# Mutating a minibinder against an HTH crp-type domain-containing protein

The target is an HTH crp-type domain-containing protein from Enterobacterales.

Target sequence: MNAQQSILQQMIQGCSERLYHKGDVLYAANEPFKGVFVMVAGAVKQVTLTKEGEALVTGFCLPGEWCGLAELSSVRYAGYAQVLDTSTVRQLPASLLEQLLSTPCGRRALYQLMSETIRNNKTRYFQINKARANVRLAIFIQDISQRFARLGYSPREFQLPMTRGDIGNYLGLTPETISRQIARMVDLNILTVSHRCITIQQPQTLDELIDNG

Starting minibinder: SKEEKLIKVVEFMLEFVEEIKEENPDVDQKDLDELLKLIEEVKEKAKDDPDKVYDEVEKVQKKFKKEFKGDEDVKKDILLMFNVAKMAIKKILQ

The predicted pose of the binder on its target:
């Protein structure tokens, strides 16, 4: 039913937008929980820290997507969320989260949002763990493409604001391997790269690589 | 425009109540139909006097809270809807 989705959407539309610049954080590790966030424009990476202090990129948030959902049961954030490009973001403060949790419709809305996030992560994790480097990158590019398309943006031409290092960290590959695989795809005219803009020239070839890999 | 944005909020309220009716088909239907009539009146008032929409929604909310004797979970959901709608209206009228 749409009651759960409509209440959440209407509530977040009533929240203020804030402008963030590249390098800003939405929340920091060990900061007291202050709510969750929805991307209006731009991009964010979500990062956790190992005991050794190494950064592990756990995901990217694009427009229309939520950031900080893993922290809903926490008193303090376990990691941080860092802005990758000029972004506008709405914060759903902890007080509004409490209002949602106090009602059947609000609880269902949050459960559905978390369940969808879990399903998406499980599918992607399974695909990436079984794929060679070129297939991992192809899956990543197609995933980003589809996420922009769901918002009505171009599935063929979009910004990829993540660094090679962030993509490598996320995919379990070195920055050098990421660069090499991108260069190969450009040489084969599967995609073109201009600055941070990706254009998928051969979407069918990308699909076949993923399916046969 | 301000009027168009206010009408969209009232339309959200109507759709929400309709969805609650669909999810609870054996519960409170007569009371929820009456609520829908009151919200439709607010929609018409939004066209005539947009600056009064917040007060009109608040009147309907207070009437509902006082008079609704149905299912407690339905009541909680409807009262949440009112709070969310009032937040949106206040922002538009700012």
């Amino acid at each position: 039913m749409n009651a759960q989705q409509s209440i959440l959407q209407q509530m977040i539309q009533g929240c203020s937008e804030r402008l963030y610049h590249k390098g800003d954080v939405l929340y920091a590790a060990n900061e007291p929980f202050k709510g969750v966030f929805v991307m209006v424009a731009g991009a964010v990476k979500q990062v956790t820290l190992t005991k050794e202090g190494e950064a592990l990129v756990t995901g990217f948030c694009l427009p229309g997507e939520w950031c900080g959902l893993a922290e809903l049961s926490s008193v303090r954030y376990a990691g941080y969320a860092q802005v990758l490009d000029t972004s506008t973001v709405r914060q759903l403060p902890a007080s509004l989260l409490e209002q949602l949790l106090s009602t059947p419709c609000g609880r269902r809305a949050l459960y559905q949002l978390m369940s969808e996030t879990i399903r998406n992560n499980k599918t992607r994790y399974f695909q990436i763990n079984k794929a060679r480097a070129n297939v991992r990158l192809a899956i990543f590019i197609q995933d980003i493409s589809q996420r922009f398309a769901r918002l009505g943006y171009s599935p063929r031409e979009f910004q990829l604001p993540m660094t090679r290092g962030d993509i490598g960290n996320y995919l379990g590959l070195t920055p050098e391997t990421i660069s090499r695989q991108i260069a190969r795809m450009v040489d084969l005219n599967i995609l073109t790269v201009s600055h941070r803009c990706i254009t998928i020239q051969q979407p069918q070839t990308l699909d076949e690589l993923i399916d046969n890999g | 425009s301000k009027e168009e944005k206010l009408i969209k909020v009232v339309e959200f309220m109507l759709e929400f109540v309709e969805e609650i009716k669909e999810e609870n088909p054996d519960v409170d239907q007569k009371d929820l139909d009456e609520l829908l009539k009151l919200i439709e009146e607010v929609k018409e008032k939004a066209k005539d006097d947009p600056d009064k929409v917040y007060d009109e929604v608040e009147k309907v909310q207070k009437k509902f809270k006082k008079e609704f004797k149905g299912d407690e979970d339905v009541k909680k959901d409807i009262l949440l809807m009112f709070n969310v709608a009032k937040m949106a209206i206040k922002k538009i009228l700012q």

Every structure and binding effect described here is computed, not measured.

## 1. E22K/L80Y

E22K/L80Y ranks far lower than the starting design, which remains the incumbent. In that design, L80 on binder helix 4 rests against target I7 and T103, while E22 on helix 1 makes no lasting contact. The candidate has no reliable bound structure. Tyrosine may be too bulky for the leucine's place, though the charge reversal could also contribute.

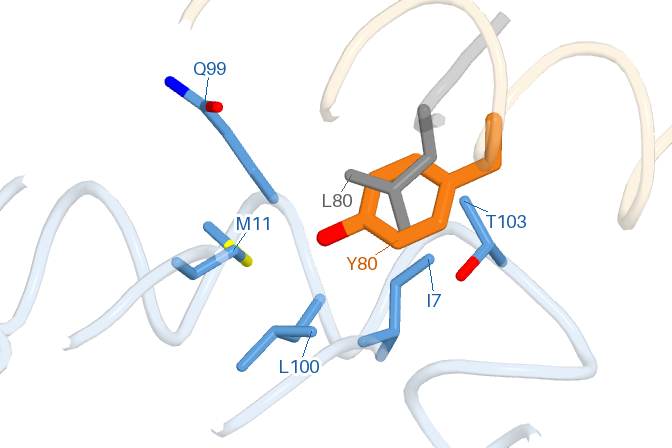
L80Y beside target I7, M11, Q99, L100 and T103, with the old side chain in gray, the new one in orange and target residues in blue. The close-ups each come from a single predicted structure, whose polar contacts are dashed; the discussion ignores those that don't recur across predictions.

## 2. F16W/L80S

Predicted affinity is lower with F16W/L80S. The incumbent's F16, on helix 1, lies against target A3, I7 and C105. The candidate docks differently, with W16 on target R132 and L209, and S80 on target N212. Enlarging one residue that touches target I7 and making another small and polar may spoil the original fit.

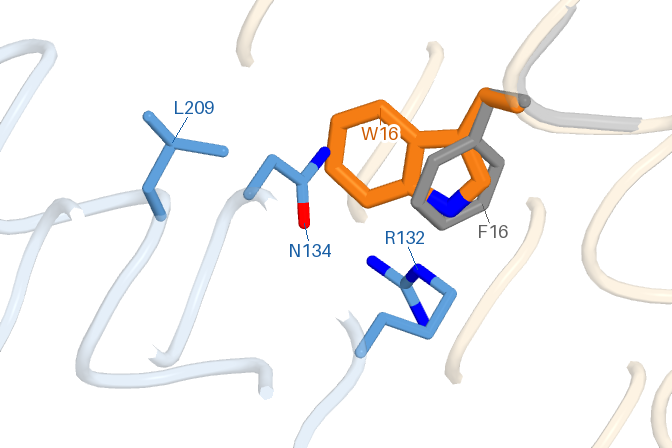
F16W near target R132, N134 and L209, with the old binder laid onto the new pose.

## 3. F12N/D73Q

F12N/D73Q is predicted to be very harmful. Binder F12 on helix 1 normally covers target S6, I7 and Q10, and D73 on helix 4 touches target P104. With both replaced, the binder finds no convincing position. Asparagine offers little of the ring's nonpolar surface, a plausible cause that cannot be separated from D73Q.

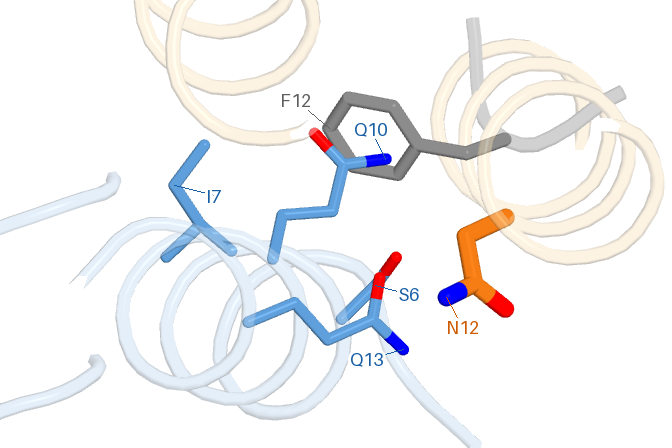
F12N with target S6, I7, Q10 and Q13.

## 4. F16I/E23R

F16I/E23R appears harmless, ranking about level with the incumbent, and is not kept. Binder I16 holds on to target I7 but gives up A3 and C105. On the same helix, binder E23 only grazed target A3 and Q4, whereas R23 lies against target R108, bringing like charges together. Binder E19 also loses target N2, and binder V84 loses target I7. These contacts do not explain why the ranking holds.

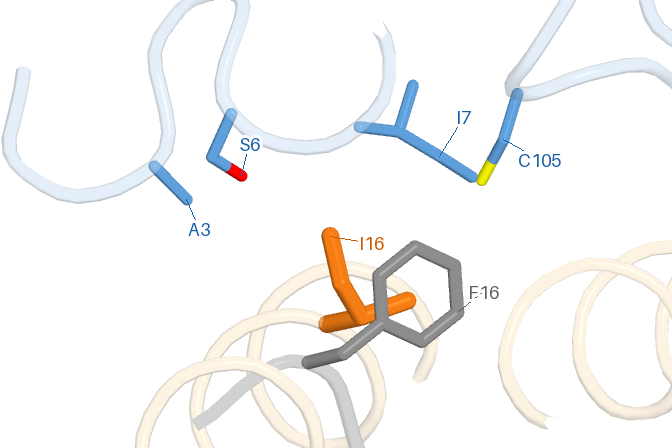
F16I with target A3, S6, I7 and C105.

## 5. E22M/K76I

The E22M/K76I candidate ranks lower. Binder position 22 still has no steady partner. On helix 4, K76 touched target T103, and I76 touches both T103 and P104, so the contacts give no obvious reason for the drop. Lysine's charge or flexibility may matter here.

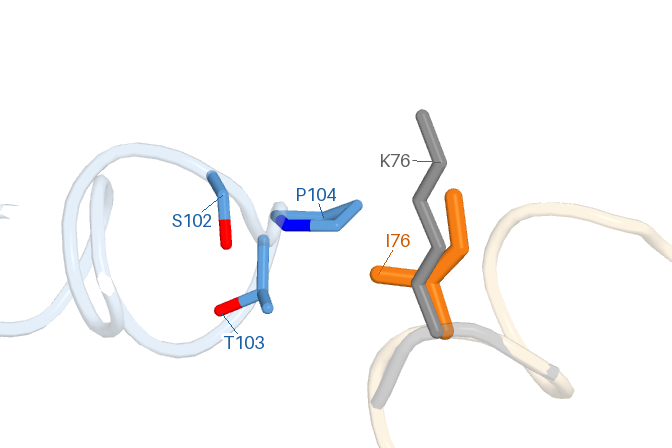
K76I next to target S102, T103 and P104.

## 6. L80Y/M81F

With L80Y/M81F, predicted affinity is much lower. No dependable complex emerges when aromatic rings replace binder L80, which sits on target I7 and T103, and M81, which only brushes target I7. Tyrosine at 80 has now fared badly with two different partners, suggesting limited room there.

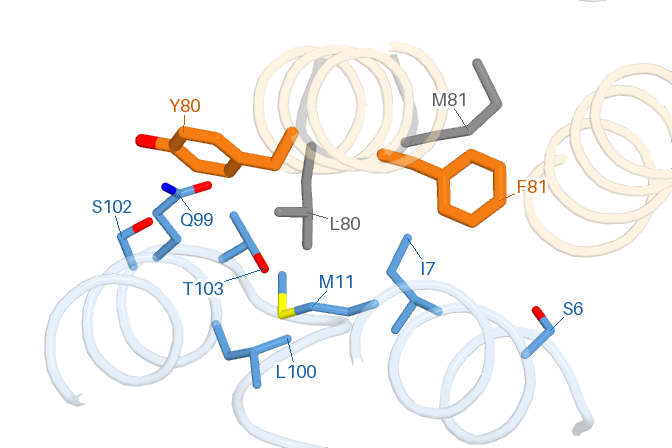
L80Y/M81F laid onto the earlier design's pose, near target I7, M11, Q99, L100 and T103.

## 7. D77E/L80V

D77E/L80V ranks far below the incumbent. Binder D77, on helix 4, nestles against target P104 and C105 and hydrogen-bonds to the C105 backbone. The candidate's placement is too uncertain to read contacts from. Glutamate keeps the charge but may overshoot that backbone, while valine may fall short of target I7 and T103.

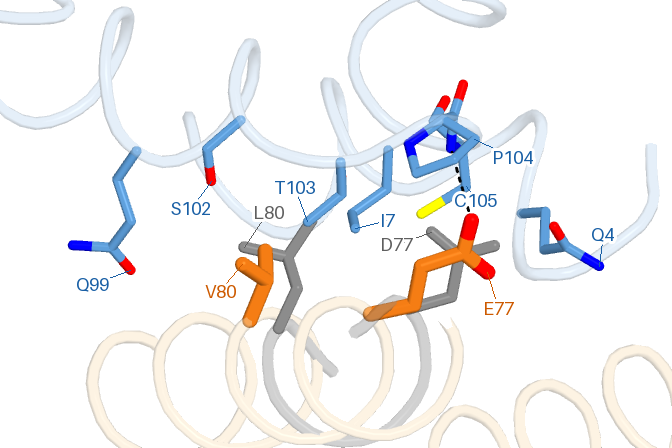
D77E/L80V with target I7, T103, P104 and C105.

## 8. F12Q/K91S

F12Q/K91S is predicted to be harmful. Binder Q12 keeps target Q10 but loses S6 and I7. Near the end of helix 4, binder K91 lay on target G14 and hydrogen-bonded to the backbone of Q13 and C15, whereas S91 hardly reaches Q13 and G14. Removing the positive charge near target R90 apparently does not make up for these losses.

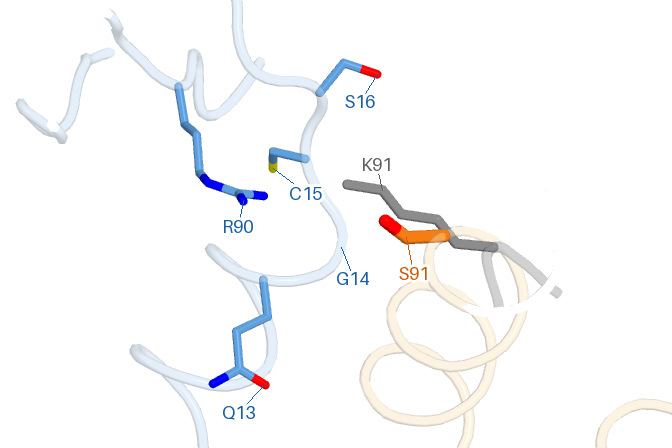
K91S near target Q13, G14, C15 and R90.

## 9. F16I/A88E

Predicted affinity is far lower for F16I/A88E, and no credible binding mode appears. In the incumbent, F16 meets target A3, I7 and C105, while A88 on helix 4 just skims target Q10. Because F16I was tolerated alongside E23R, suspicion falls on A88E, which may force a charge into a tight spot. The changed pairing leaves that unproven.

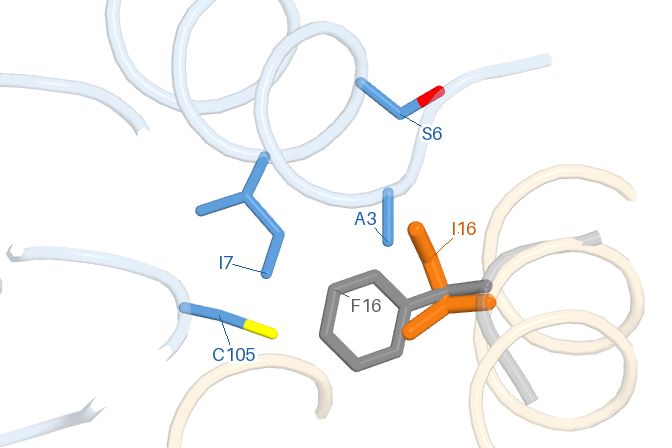
F16I among target A3, S6, I7 and C105.

## 10. E19D/D77V

E19D/D77V ranks much lower. The incumbent's E19, on helix 1, touches target N2 and A3, but the candidate settles into no clear position. Valine at binder position 77 cannot make aspartate's side-chain hydrogen bond to the target C105 backbone, which seems more disruptive than shortening the acid at 19.

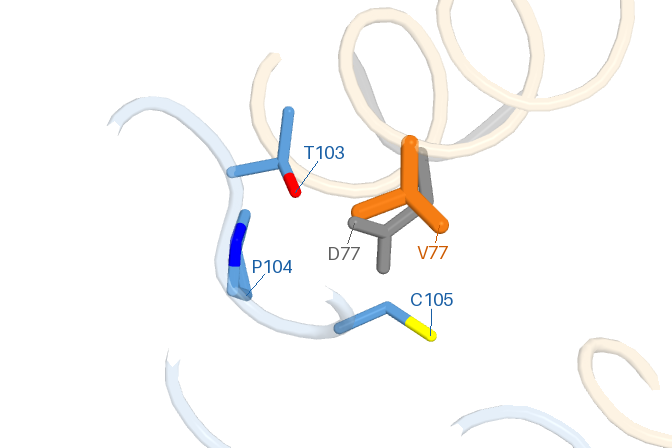
D77V laid onto the earlier design's pose, by target T103, P104 and C105.

## 11. E23V/V84I

Predicted affinity is essentially unchanged with E23V/V84I, so the incumbent stays. On binder helix 4, I84 meets target I7, Q10 and M11 just as valine did, suggesting room for an extra carbon. Binder V23 only skims target Q4. Elsewhere, binder F12 trades target S6 for A3, binder L80 trades target I7 for L100, and binder E19 gains a hydrogen bond to the target Q4 backbone.

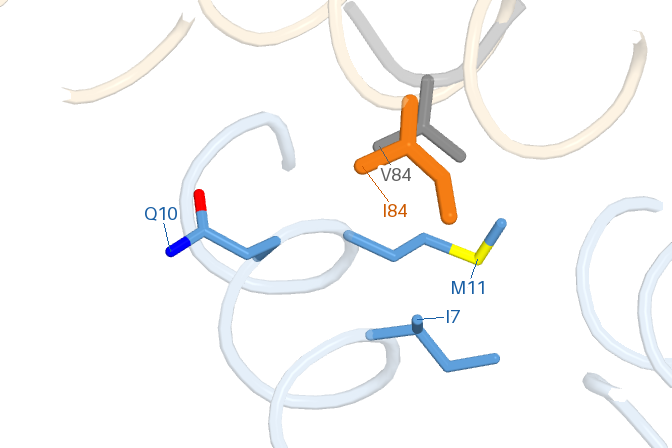
V84I against target I7, Q10 and M11.

## 12. E19N/L80M

E19N/L80M is predicted to be harmless but brings no clear gain, and is not carried forward. Binder N19 retains target N2 and A3 and adds a hydrogen bond to the target M1 backbone. Binder M80 keeps target I7 and T103 while reaching Q99 and L100. Flexible, nonpolar methionine seems a reasonable substitute for leucine here.

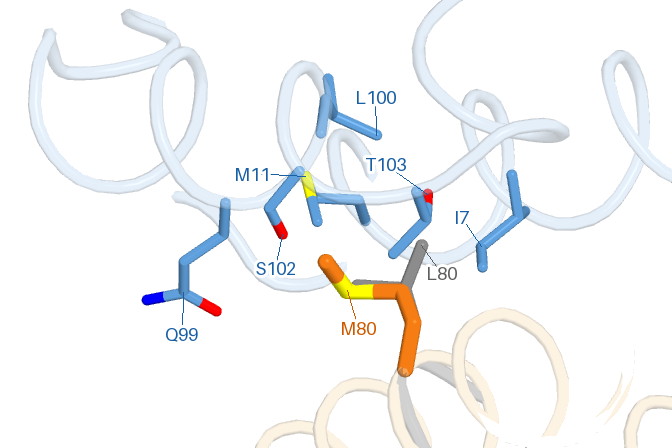
L80M among target I7, M11, Q99, L100 and T103.

## 13. F12W/E19D

F12W/E19D ranks higher and becomes the incumbent. Binder W12 still covers target I7 and Q10, and now hydrogen-bonds to S6. Tryptophan combines a broad ring with an NH donor, which suits this partly polar stretch of target helix. Binder D19 keeps target A3 but loses N2. The tryptophan is the likelier source of the gain, though it is not tested alone. Since E19D is tolerated here, D77V looks more responsible for candidate 10's result.

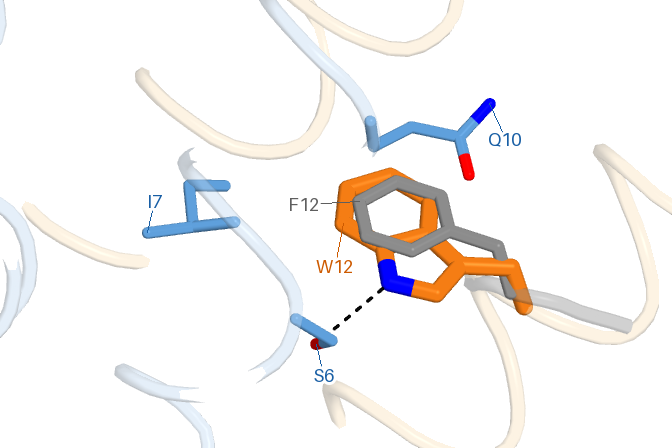
F12W against target S6, I7 and Q10.

## 14. F16N/D77F

Against the new incumbent, F16N/D77F is predicted to be severely harmful, leaving no trustworthy complex. Both replaced binder residues touched target C105. Asparagine removes the ring that also covered target A3 and I7, while phenylalanine puts bulk where aspartate bonded to the target backbone. Either could account for the result.

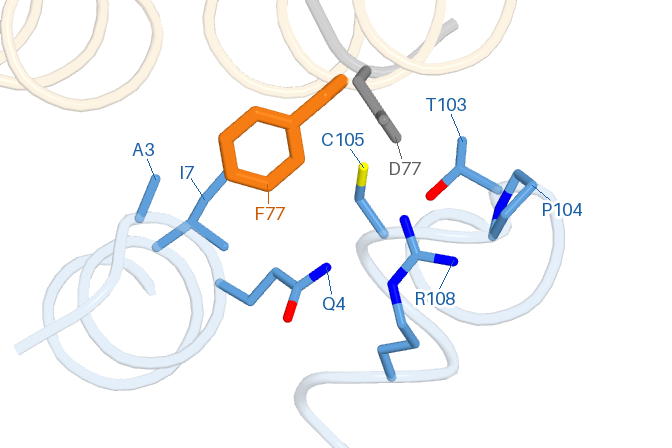
D77F near target T103, P104, C105 and R108.

## 15. K76R/M81Y

K76R/M81Y ranks far lower, with no well-defined placement on the target. The incumbent's K76 touches target T103, and its M81 has no stable contact, so lost contacts explain little. Arginine preserves the charge but has a broader tip. Both candidates with a ring at binder position 81 fare badly, which hints at crowding, although each carries another mutation.

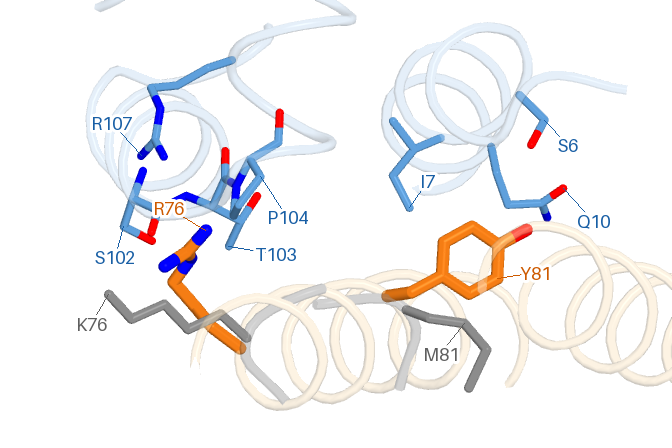
K76R/M81Y laid onto the earlier design's pose, near target I7, Q10, T103, P104 and R107.

## 16. N83L/V84T

Predicted affinity is higher with N83L/V84T, and both mutations join the incumbent. On binder helix 4, N83 scarcely reached target Q99, but L83 settles against it, plausibly along the nonpolar part of the glutamine. Binder T84 keeps target I7, Q10 and M11, offering valine's shape with a hydroxyl for this mixed surface.

Other binder residues shift too: W12 gains a hydrogen bond to the target A3 backbone, D19 reaches target Q4, and L80 adds target L100, while F16 loses target I7. The gain cannot be assigned to either mutation alone.

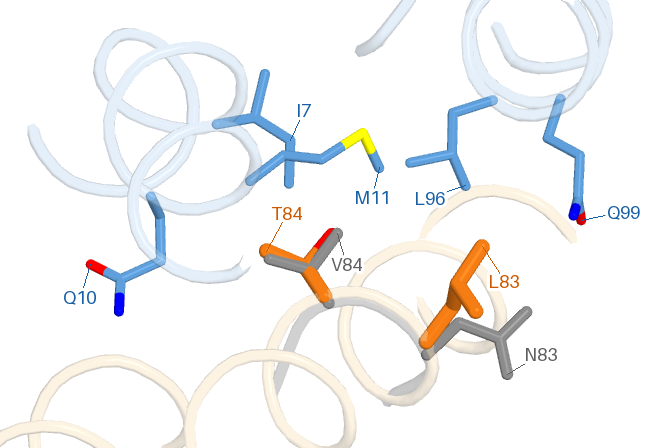
N83L/V84T with target I7, Q10, M11, L96 and Q99.

## 17. D77E/L80A

D77E/L80A ranks well below the incumbent and yields no reliable bound arrangement. Alanine is probably too short to replace binder L80 against target I7, L100 and T103. As in candidate 7, lengthening binder D77 may also disturb its bond to the target C105 backbone, and the two effects remain entangled.

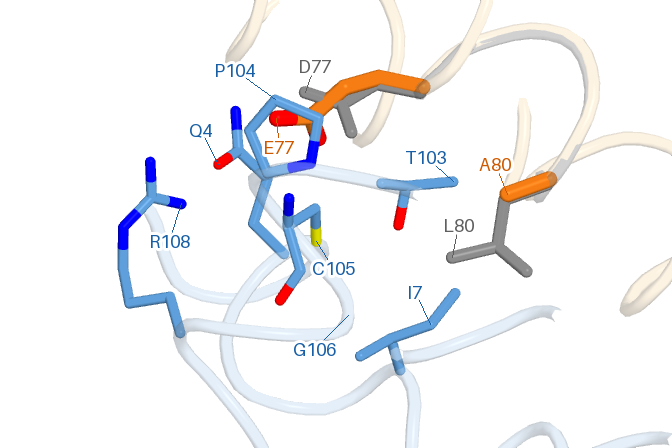
D77E/L80A laid onto the earlier design's pose, near target I7, T103, P104 and C105.

## 18. I7L/A88V

I7L/A88V is predicted to be helpful and takes over as the incumbent. The binder's own position 7, on helix 1, has no steady target contact before or after. Binder A88 only grazed target Q10 and G14, whereas V88 rests on Q13. A modestly larger nonpolar group may fill a gap there, though an indirect effect of I7L is possible.

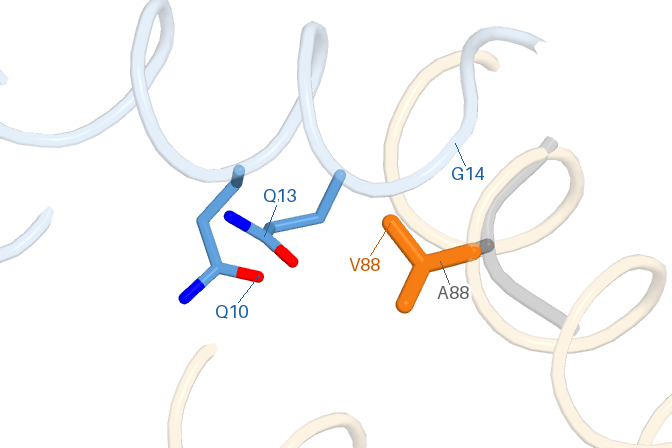
A88V beside target Q10, Q13 and G14.

## What the target wants from a binder

The best design carries I7L/F12W/E19D/N83L/V84T/A88V. It ranks far higher than the starting design, and its interface is predicted with confidence.

Final sequence: SKEEKLLKVVEWMLEFVEDIKEENPDVDQKDLDELLKLIEEVKEKAKDDPDKVYDEVEKVQKKFKKEFKGDEDVKKDILLMFLTAKMVIKKILQ

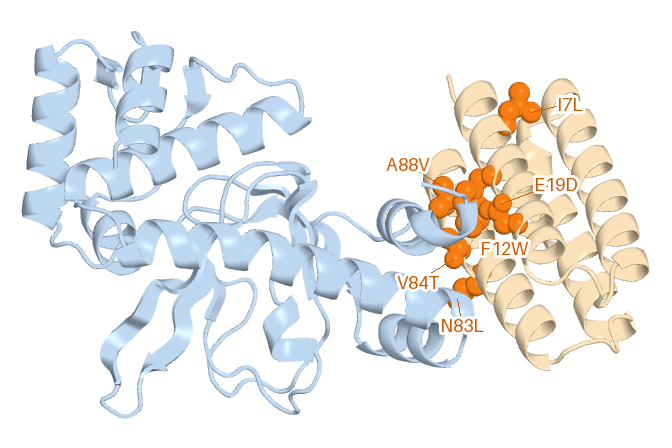
The whole final complex, with the target in pale blue, the binder in pale orange and side chains that differ from the start as orange spheres.

The predictions favor nonpolar cover around target I7, edged by hydrogen bonds. On binder helix 1, that means an aromatic at 12, with tryptophan bonding to target S6 and the A3 backbone, and phenylalanine at 16, where isoleucine is tolerated in one pairing. In the final model, binder D19 bonds to the target A3 backbone, and E23 bonds to target Q4 and forms a salt bridge with R108, though both positions accept substitutes.

On binder helix 4, the predictions favor aspartate at 77 for the target C105 backbone, flanked by D73 and K76, and leucine or methionine at 80. Compact branched residues suit 84 and 88, and leucine at 83 comes with an improvement, though it is not among the final model's main contacts. Binder M87 covers target M11, G14 and L96, while K91 reaches the target C15 backbone despite nearby R90.

The changes to avoid, judging from paired mutations, are replacing binder D77 or K76, shrinking L80 or K91, and introducing amides at 12 or 16, tryptophan at 16, rings at 80 or 81, or glutamate at 88.